The target is a bacterial clan AA aspartic protease.

Target sequence: MINGIFIGNVPWIEVVIGWEQFVQKPLTILDAGFSGDLQITPKIAKELGLKSTNIVRVQIANGQIINVPVALAIVSMEGVKNYIQVLISESAPLLGISFLTKFSYKALVDCKNRKIQLTAIR

Starting minibinder sequence: ESSANVNVVVTNKDGTIIEFLMDTPVEDDKYDKDEGKKEVVKLLKDIGGEVDESTITLNVTFGELKFTLN

Structure prediction before any mutation:
């Protein structure tokens, strides 16, 4: 079980992301409107030594389509490791639906009690 | 006018599965999977991976983007 935190009305979850010898532990916003795995900042991507593998086209909330560089990284959650495709953007780090799927997580967002939890489905 | 949305599934030499998305503009809803697999090998090689083309599965759809952001 992973416990996140609310900072104001925004649920945050720490992820462990690495590449080769480098590891970072950014806080990420749990974003059910993000269909991908993970979004990180260019600073985090540089600190990990990530190489962009390709560009993807992303439709954002206003309907506009933007081009976003992506890379592969290793994410470890509760000892389970997966290759994760990260979007590299100046926007806040995000944790998406595909991330939850790849790690088999059920997410609990209890807004009244200010609780956020990821529970592995076994 | 259209886009090929490519879901790539690759089995690495250590047995791990790498899954990621690519997209490519196309003219006639046609996508050359043999060229696509070569591109995947090149992309993974550039990040230090070694992958056999025979372990690559490409699932292609045409049309609007399947990748969304909040």
């Amino acid at each position: 079980m992973i416990n996140g935190i609310f900072i104001g009305n925004v649920p945050w979850i720490e992820v462990v992301i690495g590449w080769e010898q480098f590891v970072q532990k950014p806080l990420t916003i749990l974003d059910a409107g993000f269909s991908g795995d993970l979004q990180i900042t260019p600073k985090i991507a540089k600190e990990l030594g990530l190489k962009s593998t390709n560009i993807v086209r992303v439709q954002i909330a206003n309907g506009q389509i933007i081009n976003v560089p992506v890379a592969l990284a290793i994410v470890s959650m509760e000892g389970v490791k997966n290759y994760i495709q990260v979007l590299i953007s100046e926007s806040a780090p995000l944790l998406g639906i595909s991330f939850l799927t790849k790690f088999s997580y059920k997410a609990l967002v209890d807004c009244k009690n200010r609780k956020i939890q990821l529970t592995a489905i076994r | 006018e259209s886009s090929a949305n490519v879901n790539v599934v690759v089995t690495n030499k250590d047995g791990t599965i790498i899954e990621f998305l690519m997209d490519t503009p196309v003219e006639d809803d046609k996508y050359d999977k043999d060229e696509g697999k070569k591109e995947v090998v090149k992309l993974l090689k550039d990040i230090g991976g070694e992958v056999d083309e025979s372990t690559i599965t490409l699932n292609v759809t045409f049309g609007e983007l399947k990748f969304t952001l909040n």

None of these binders has been made or assayed, so every structure and every effect on binding is a prediction.

The first mutant combines Ile18→Leu and Pro25→Tyr in the binder's second strand. Ile18 rests against target Leu72 and Tyr83, while Pro25 has no lasting contact with the target. The calculation disfavors the pair, and the starting design remains the running best. The mutant cannot be placed reliably on the target, and the effects of the two changes cannot be separated.

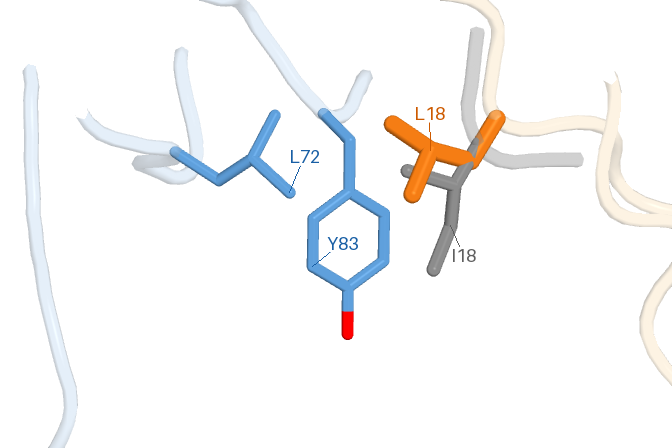
Ile18→Leu, overlaid on the earlier design's pose, with the old side chain in gray, the new one in orange, and target Leu72 and Tyr83 in blue. Dashes in these pictures mark polar contacts in a single prediction; some don't hold up in repeat predictions, and the text doesn't count them.

Ser3→Thr, in the binder's first strand, comes together with Met22→Glu in the second. Ser3 hydrogen-bonds to target Arg57, and Met22 only grazes target Asn54. This mutant underperforms in silico and is set aside. Its position on the target is uncertain, so contacts cannot show whether the added methyl group or the new charge is responsible.

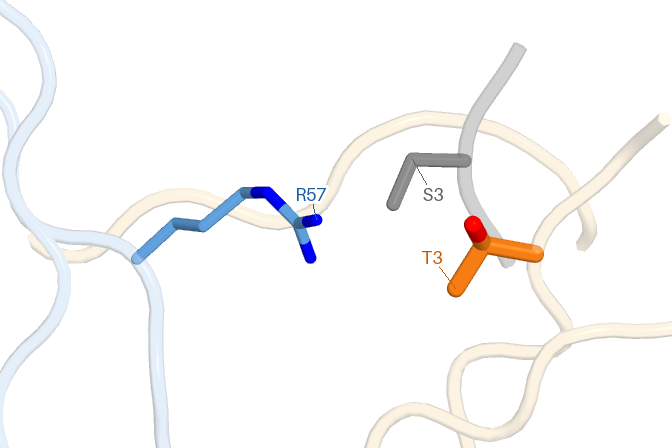
Ser3→Thr beside target Arg57.

Leu43→Gln alters a residue of the binder's helix that lies against target Thr53. The modelled interface deteriorates, and leucine stays. No dependable binding geometry emerges, but a polar amide may be poorly suited to a partly buried site that offers it little in exchange for lost water.

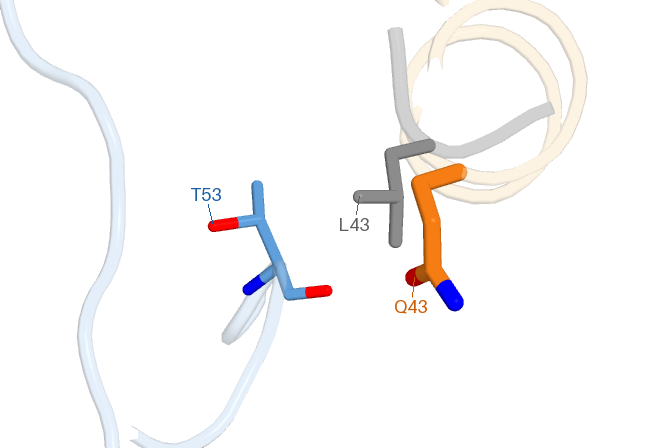
Leu43→Gln near target Thr53, overlaid on the earlier design's pose.

In the binder's C-terminal loop, Leu69→Ile changes a side chain that sits among target Phe34, Val58, Ile60 and Leu94, while its backbone pairs with that of target Gln59. The change is disfavored by the calculation, and the running best stands. The complex is too uncertain to interpret in detail. Isoleucine branches closer to the backbone than leucine, which may fit this hydrophobic pocket less well in the starting design.

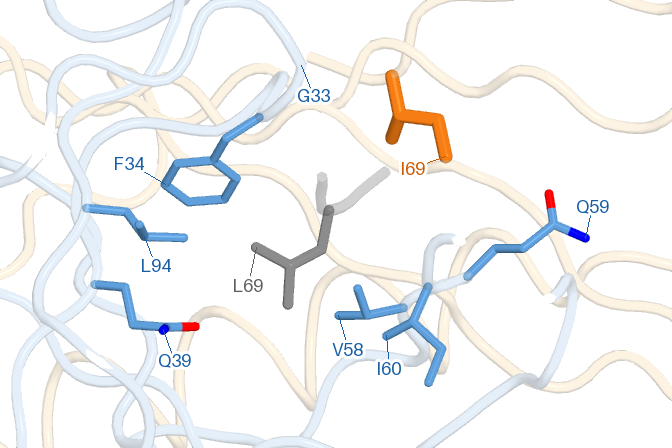
Leu69→Ile among target Phe34, Val58, Ile60 and Leu94, overlaid on the earlier design's pose.

Leu65→Pro falls earlier in the same loop, where the leucine touches target Arg57 and Ile65. The modelled interface improves greatly, and this mutant becomes the running best. Proline touches the same target residues, so its partners do not explain the gain. Its ring restricts backbone rotation and may hold the loop in a shape that suits the target.

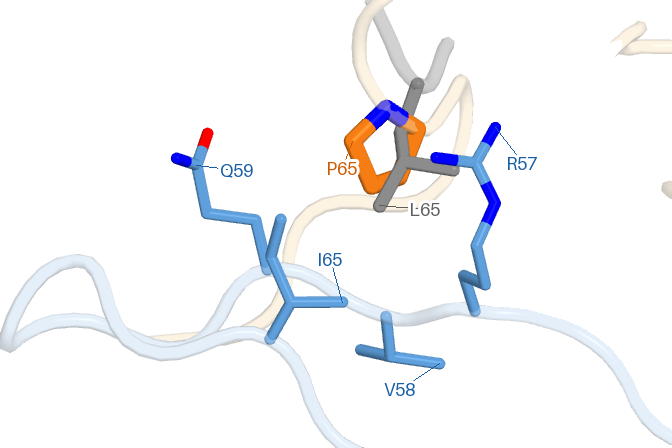
Binder Leu65→Pro with target Arg57, Val58, Gln59 and Ile65.

With Pro65 carried forward, Ile47→Gly removes a binder helix side chain that contacts target Trp19, Thr53 and Leu72. The calculation strongly disfavors the mutant, which is dropped. It has no well-defined placement on the target. Glycine probably leaves this largely hydrophobic patch uncovered, and its flexibility may also destabilize the helix.

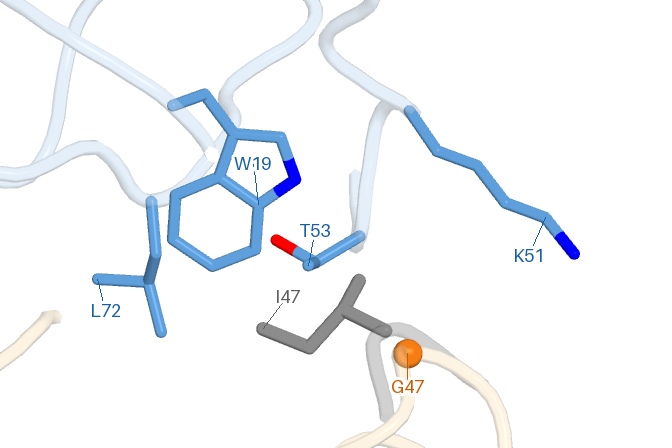
Ile47→Gly facing target Trp19, Lys51, Thr53 and Leu72, overlaid on the earlier design's pose.

Ile18→Leu is next made alone, at the strand position that meets target Leu72 and Tyr83. It underperforms the running best in silico and is not kept. Leucine still reaches both partners, but nearby binder Thr16 loses its contact with target Tyr83. Since the two side chains are isomers, the likely cause is a difference in shape that disturbs packing around the tyrosine.

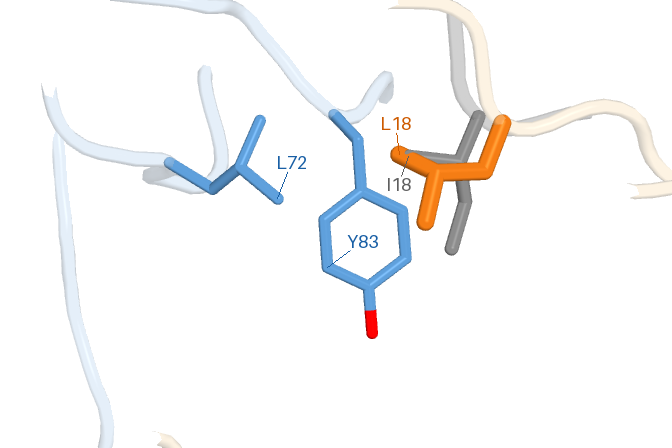
Ile18→Leu against target Leu72 and Tyr83.

Further along that strand, Phe20→Ile replaces an aromatic ring lying on target Leu72 and Gln85. The modelled interface deteriorates sharply, so phenylalanine is retained. No trustworthy arrangement of the complex is found. A shorter, branched side chain probably cannot cover the surface that the flat ring spans, even though it is also hydrophobic.

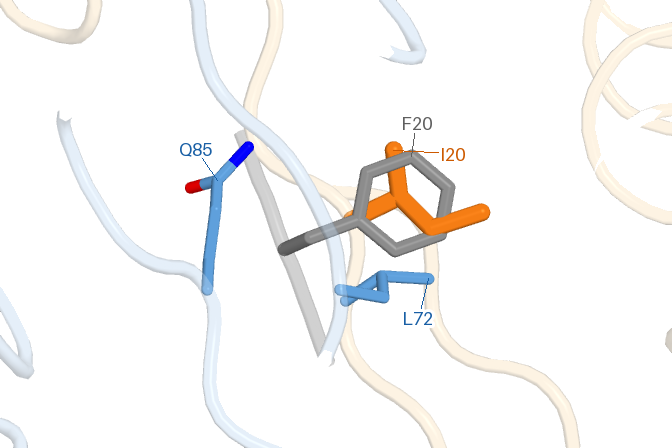
Phe20→Ile near target Leu72 and Gln85, overlaid on the earlier design's pose.

Asp23→Gln also lies in the second strand. The aspartate contacts target Val56 and Arg57, forming a hydrogen bond to the arginine's backbone and a salt bridge with its side chain. This mutant is heavily disfavored by the calculation and is discarded. Glutamine preserves the Val56 contact and that hydrogen bond, but neither packs against Arg57 nor pairs with its charge. Either the extra length or the missing charge could be responsible, and this change alone cannot distinguish them.

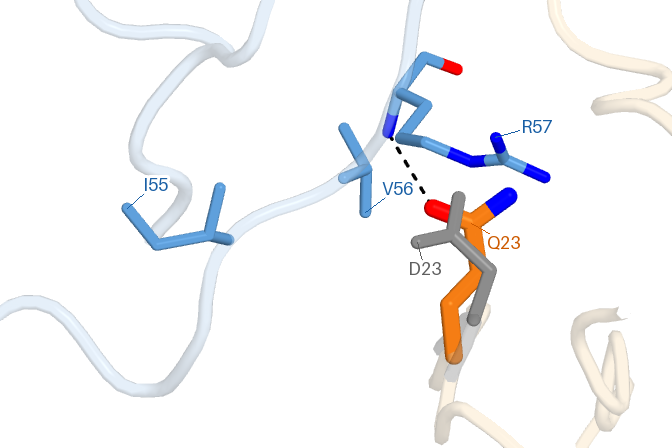
Asp23→Gln alongside target Ile55, Val56 and Arg57.

Ser3→Tyr and Leu69→Ile alter both ends of the binder at once. Ser3 hydrogen-bonds to target Arg57, and Leu69 occupies the pocket of target Phe34, Val58, Ile60 and Leu94, with backbone bonds to target Gln59 and Ala61. The double mutant outperforms the running best in silico, and both changes are carried forward. Tyr3 lies against Arg57 in place of the hydrogen bond, Ile69 keeps the leucine's contacts except Ile60, and binder Phe67 gains a contact with target Gln85. Because Leu69→Ile alone is disfavored in the starting design, aromatic packing on the arginine may supply the benefit. However, Pro65 now shares the loop with Ile69 and could alter its fit, so neither change can be given the credit.

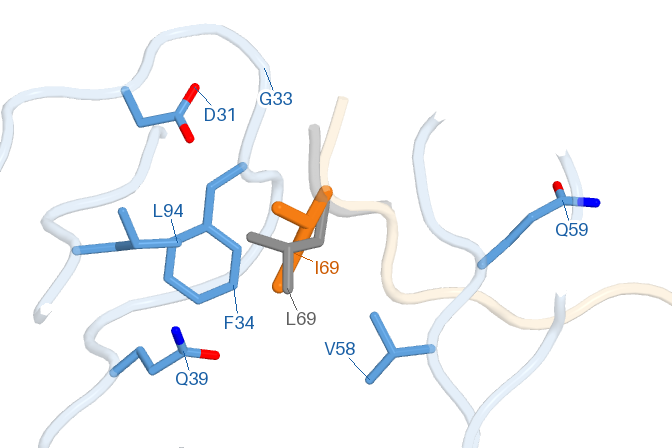
Leu69→Ile surrounded by target Phe34, Val58, Gln59 and Leu94.

Ile18→Leu is then applied to this new running best, in which Ile18 still touches target Leu72 and Tyr83. Here the modelled interface deteriorates markedly, and isoleucine stays. The leucine keeps both partners while binder Thr16 again parts from Tyr83, suggesting the same mismatch of shape. The contacts do not explain why the penalty is larger this time.

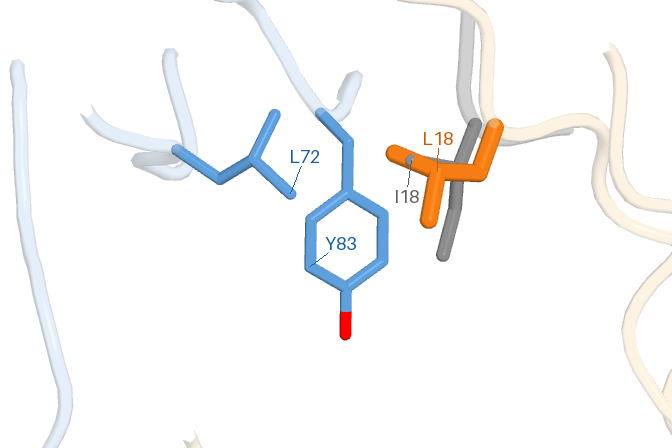
Ile18→Leu next to target Leu72 and Tyr83.

Another mutant joins Ile18→Leu to Thr68→Lys. Ile18 contacts target Leu72 and Tyr83, and Thr68, in the terminal loop, hydrogen-bonds through its backbone to target Ser35. The calculation disfavors the combination, and neither change is kept. Lys68 maintains the Ser35 bonds and adds a hydrogen bond to target Gln59, while Leu18 keeps its partners and binder Thr16 once more loses Tyr83. The leucine could account for the decline, leaving the lysine's own effect unresolved.

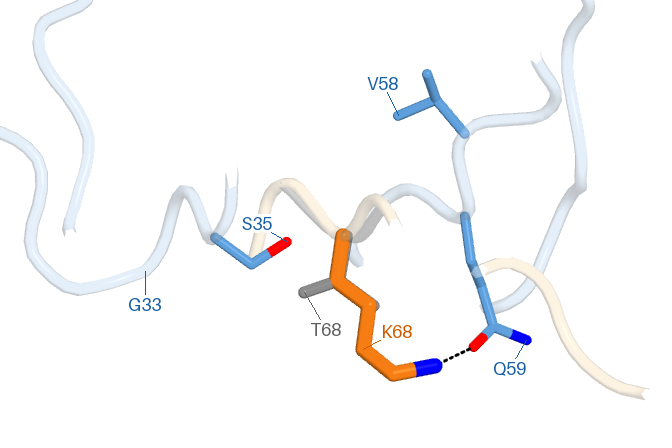
Thr68→Lys with target Gly33, Ser35, Val58 and Gln59.

Ile18→Val shortens the side chain facing target Leu72 and Tyr83 while preserving its branch next to the backbone. In silico the mutant underperforms, leaving the running best in place. Valine touches the same target residues, but with one carbon fewer it probably fills the space less completely. Together with the leucine mutants, this suggests that the site needs both the volume and the branching of isoleucine.

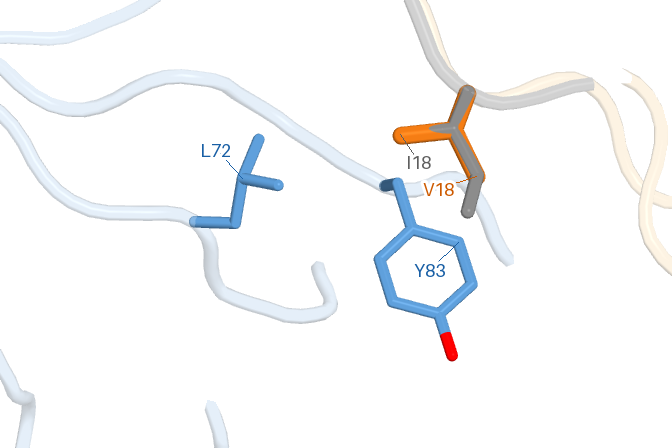
Ile18→Val against target Leu72 and Tyr83.

Leu21→Phe enlarges a second-strand residue whose backbone hydrogen-bonds to target Asn54 and Gln85. The modelled interface deteriorates, and the change is dropped. Those bonds persist, but the ring gains no contact of its own, and binder Phe67 no longer reaches Gln85. The added bulk may unsettle neighboring packing without offering anything in return.

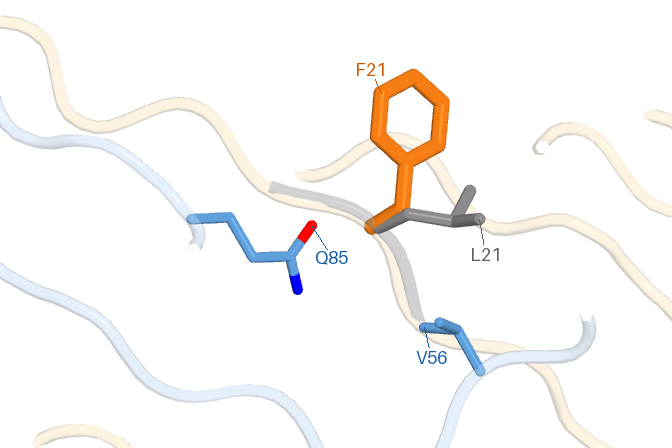
Leu21→Phe near target Val56 and Gln85.

Gly49→Ile adds a side chain in the loop after the binder's helix, where glycine makes no consistent contact with the target. The calculation favors this mutant, which becomes the running best. Ile49 settles against target Tyr83, plausibly extending the hydrophobic cover that binder Ile18 gives this ring. The contact between binder Phe67 and target Gln85 disappears here too, so its loss need not be costly.

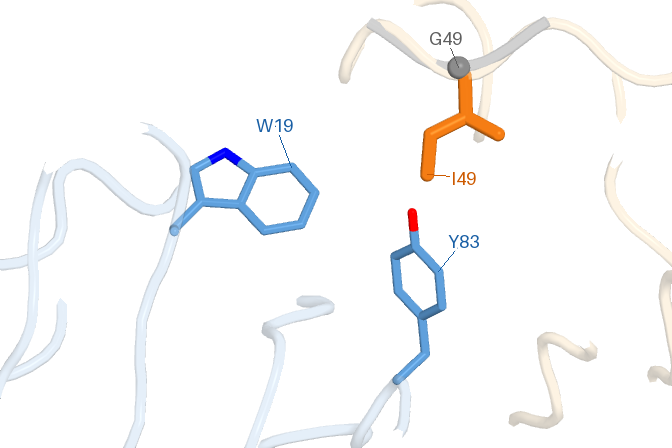
Gly49→Ile beside target Trp19 and Tyr83.

Lys66→Ala trims a terminal-loop residue whose backbone hydrogen-bonds to target Ser35. The modelled interface is about as good as before, and the running best keeps its lysine. Ala66 instead touches target Val56 and pairs with the backbone of target Arg57, to which the backbone of binder Glu64 also bonds. Binder Pro65 shifts from target Ile65 to Gln59, binder Ile47 gains target Lys51, and binder Leu43 loses target Asn54. These gains and losses appear to cancel.

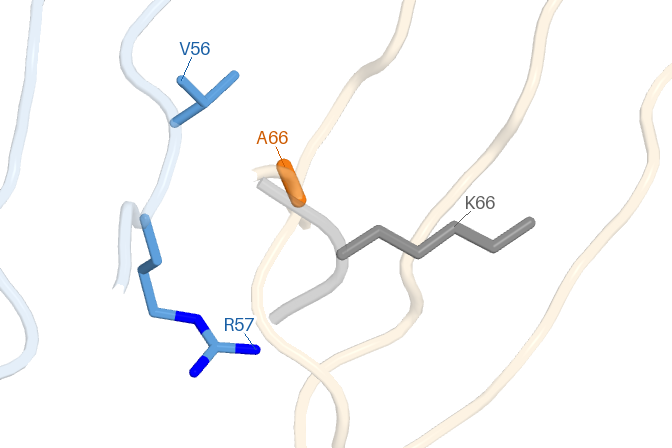
Lys66→Ala with target Val56 and Arg57.

Ile17→Met and Ile47→Met are made together. Ile17, in the second strand, only brushes target Tyr83, whereas Ile47 in the helix lies on target Trp19, Thr53 and Leu72. The pair underperforms in silico and is not retained. Each methionine keeps the contacts of its predecessor, while binder Phe67 regains target Gln85 and binder Leu43 loses target Asn54. Flexible methionine may pack less firmly at position 47 or support the strand less well at position 17, but the effects are not separated.

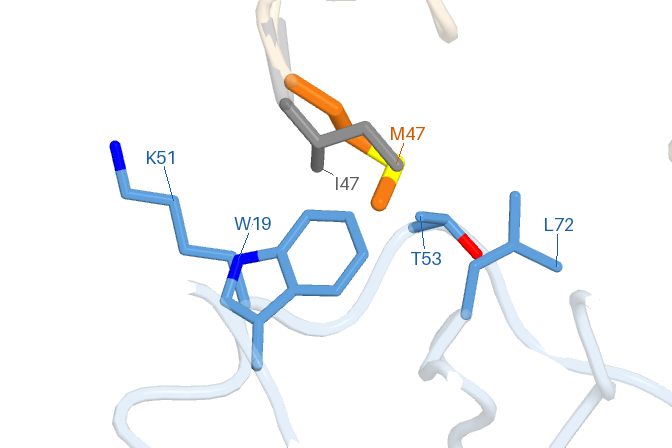
Ile47→Met facing target Trp19, Lys51, Thr53 and Leu72.

Leu43→Met changes the helix residue that now contacts target Thr53 and Asn54. The calculation has no clear preference, so leucine remains. Methionine reaches both target residues. Set beside the glutamine mutant of the starting design, this suggests that nonpolar character matters more here than exact shape.

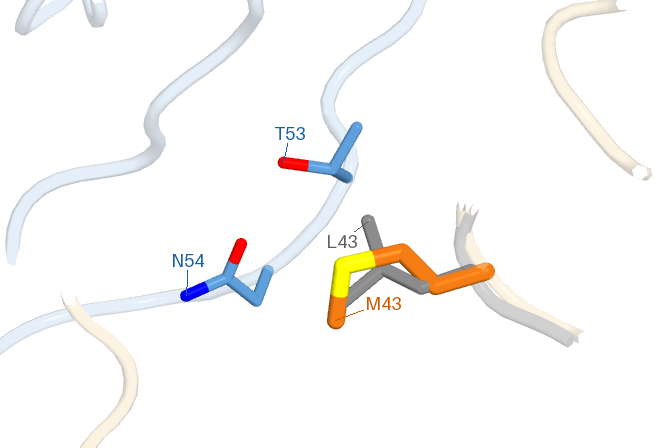
Leu43→Met next to target Thr53 and Asn54.

Asp23→Asn removes the charge from the strand residue that touches target Val56 and engages target Arg57 through packing, hydrogen bonds and a salt bridge. The mutant performs about level with the running best in silico and does not replace it. Asparagine loses the salt bridge and the Val56 contact, yet still lies against Arg57 and bonds to its backbone. Charge therefore seems dispensable here, and the glutamine penalty more likely reflects length, although the two mutants come from different backgrounds.

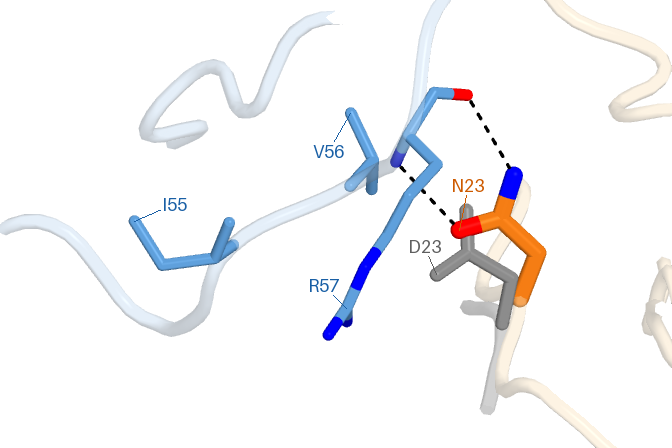
Asp23→Asn alongside target Ile55, Val56 and Arg57.

The best design overall carries Ser3→Tyr, Gly49→Ile, Leu65→Pro and Leu69→Ile. It far outperforms the starting design in silico, and its interface is predicted with confidence.

Final sequence: ESYANVNVVVTNKDGTIIEFLMDTPVEDDKYDKDEGKKEVVKLLKDIGIEVDESTITLNVTFGEPKFTIN

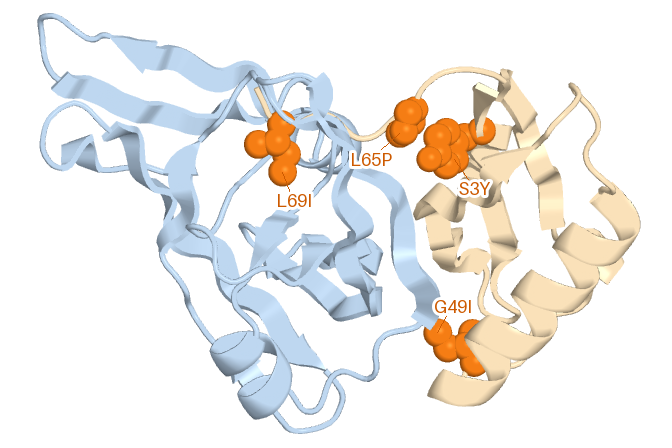
The whole final complex, with the target in pale blue, the binder in pale orange, and side chains that differ from the start as orange spheres.

The predictions favor a binder that covers the target surface around Trp19, Thr53, Leu72 and Tyr83 with closely fitting nonpolar side chains. On the binder, this means isoleucine at position 18, phenylalanine at 20, isoleucine at 47 and 49, and leucine or methionine at 43. Beside target Arg57, they favor a short hydrogen-bonding residue, aspartate or asparagine, at binder position 23, and proline at binder position 65.

In the favored terminal loop, binder Phe67 lies on target Gly36, Val56, Val58 and Leu87, and a branched hydrophobic residue at binder position 69 meets target Phe34, Val58 and Leu94. Isoleucine is favored there only as tested, alongside binder Tyr3 and Pro65. The loop's backbone bonds to target Gly33, Ser35, Gln59 and Ala61, and binder position 66 accepts either lysine or alanine. The calculations argue against leucine or valine at binder position 18, isoleucine at 20, phenylalanine at 21, glutamine at 23 or 43, and glycine at 47.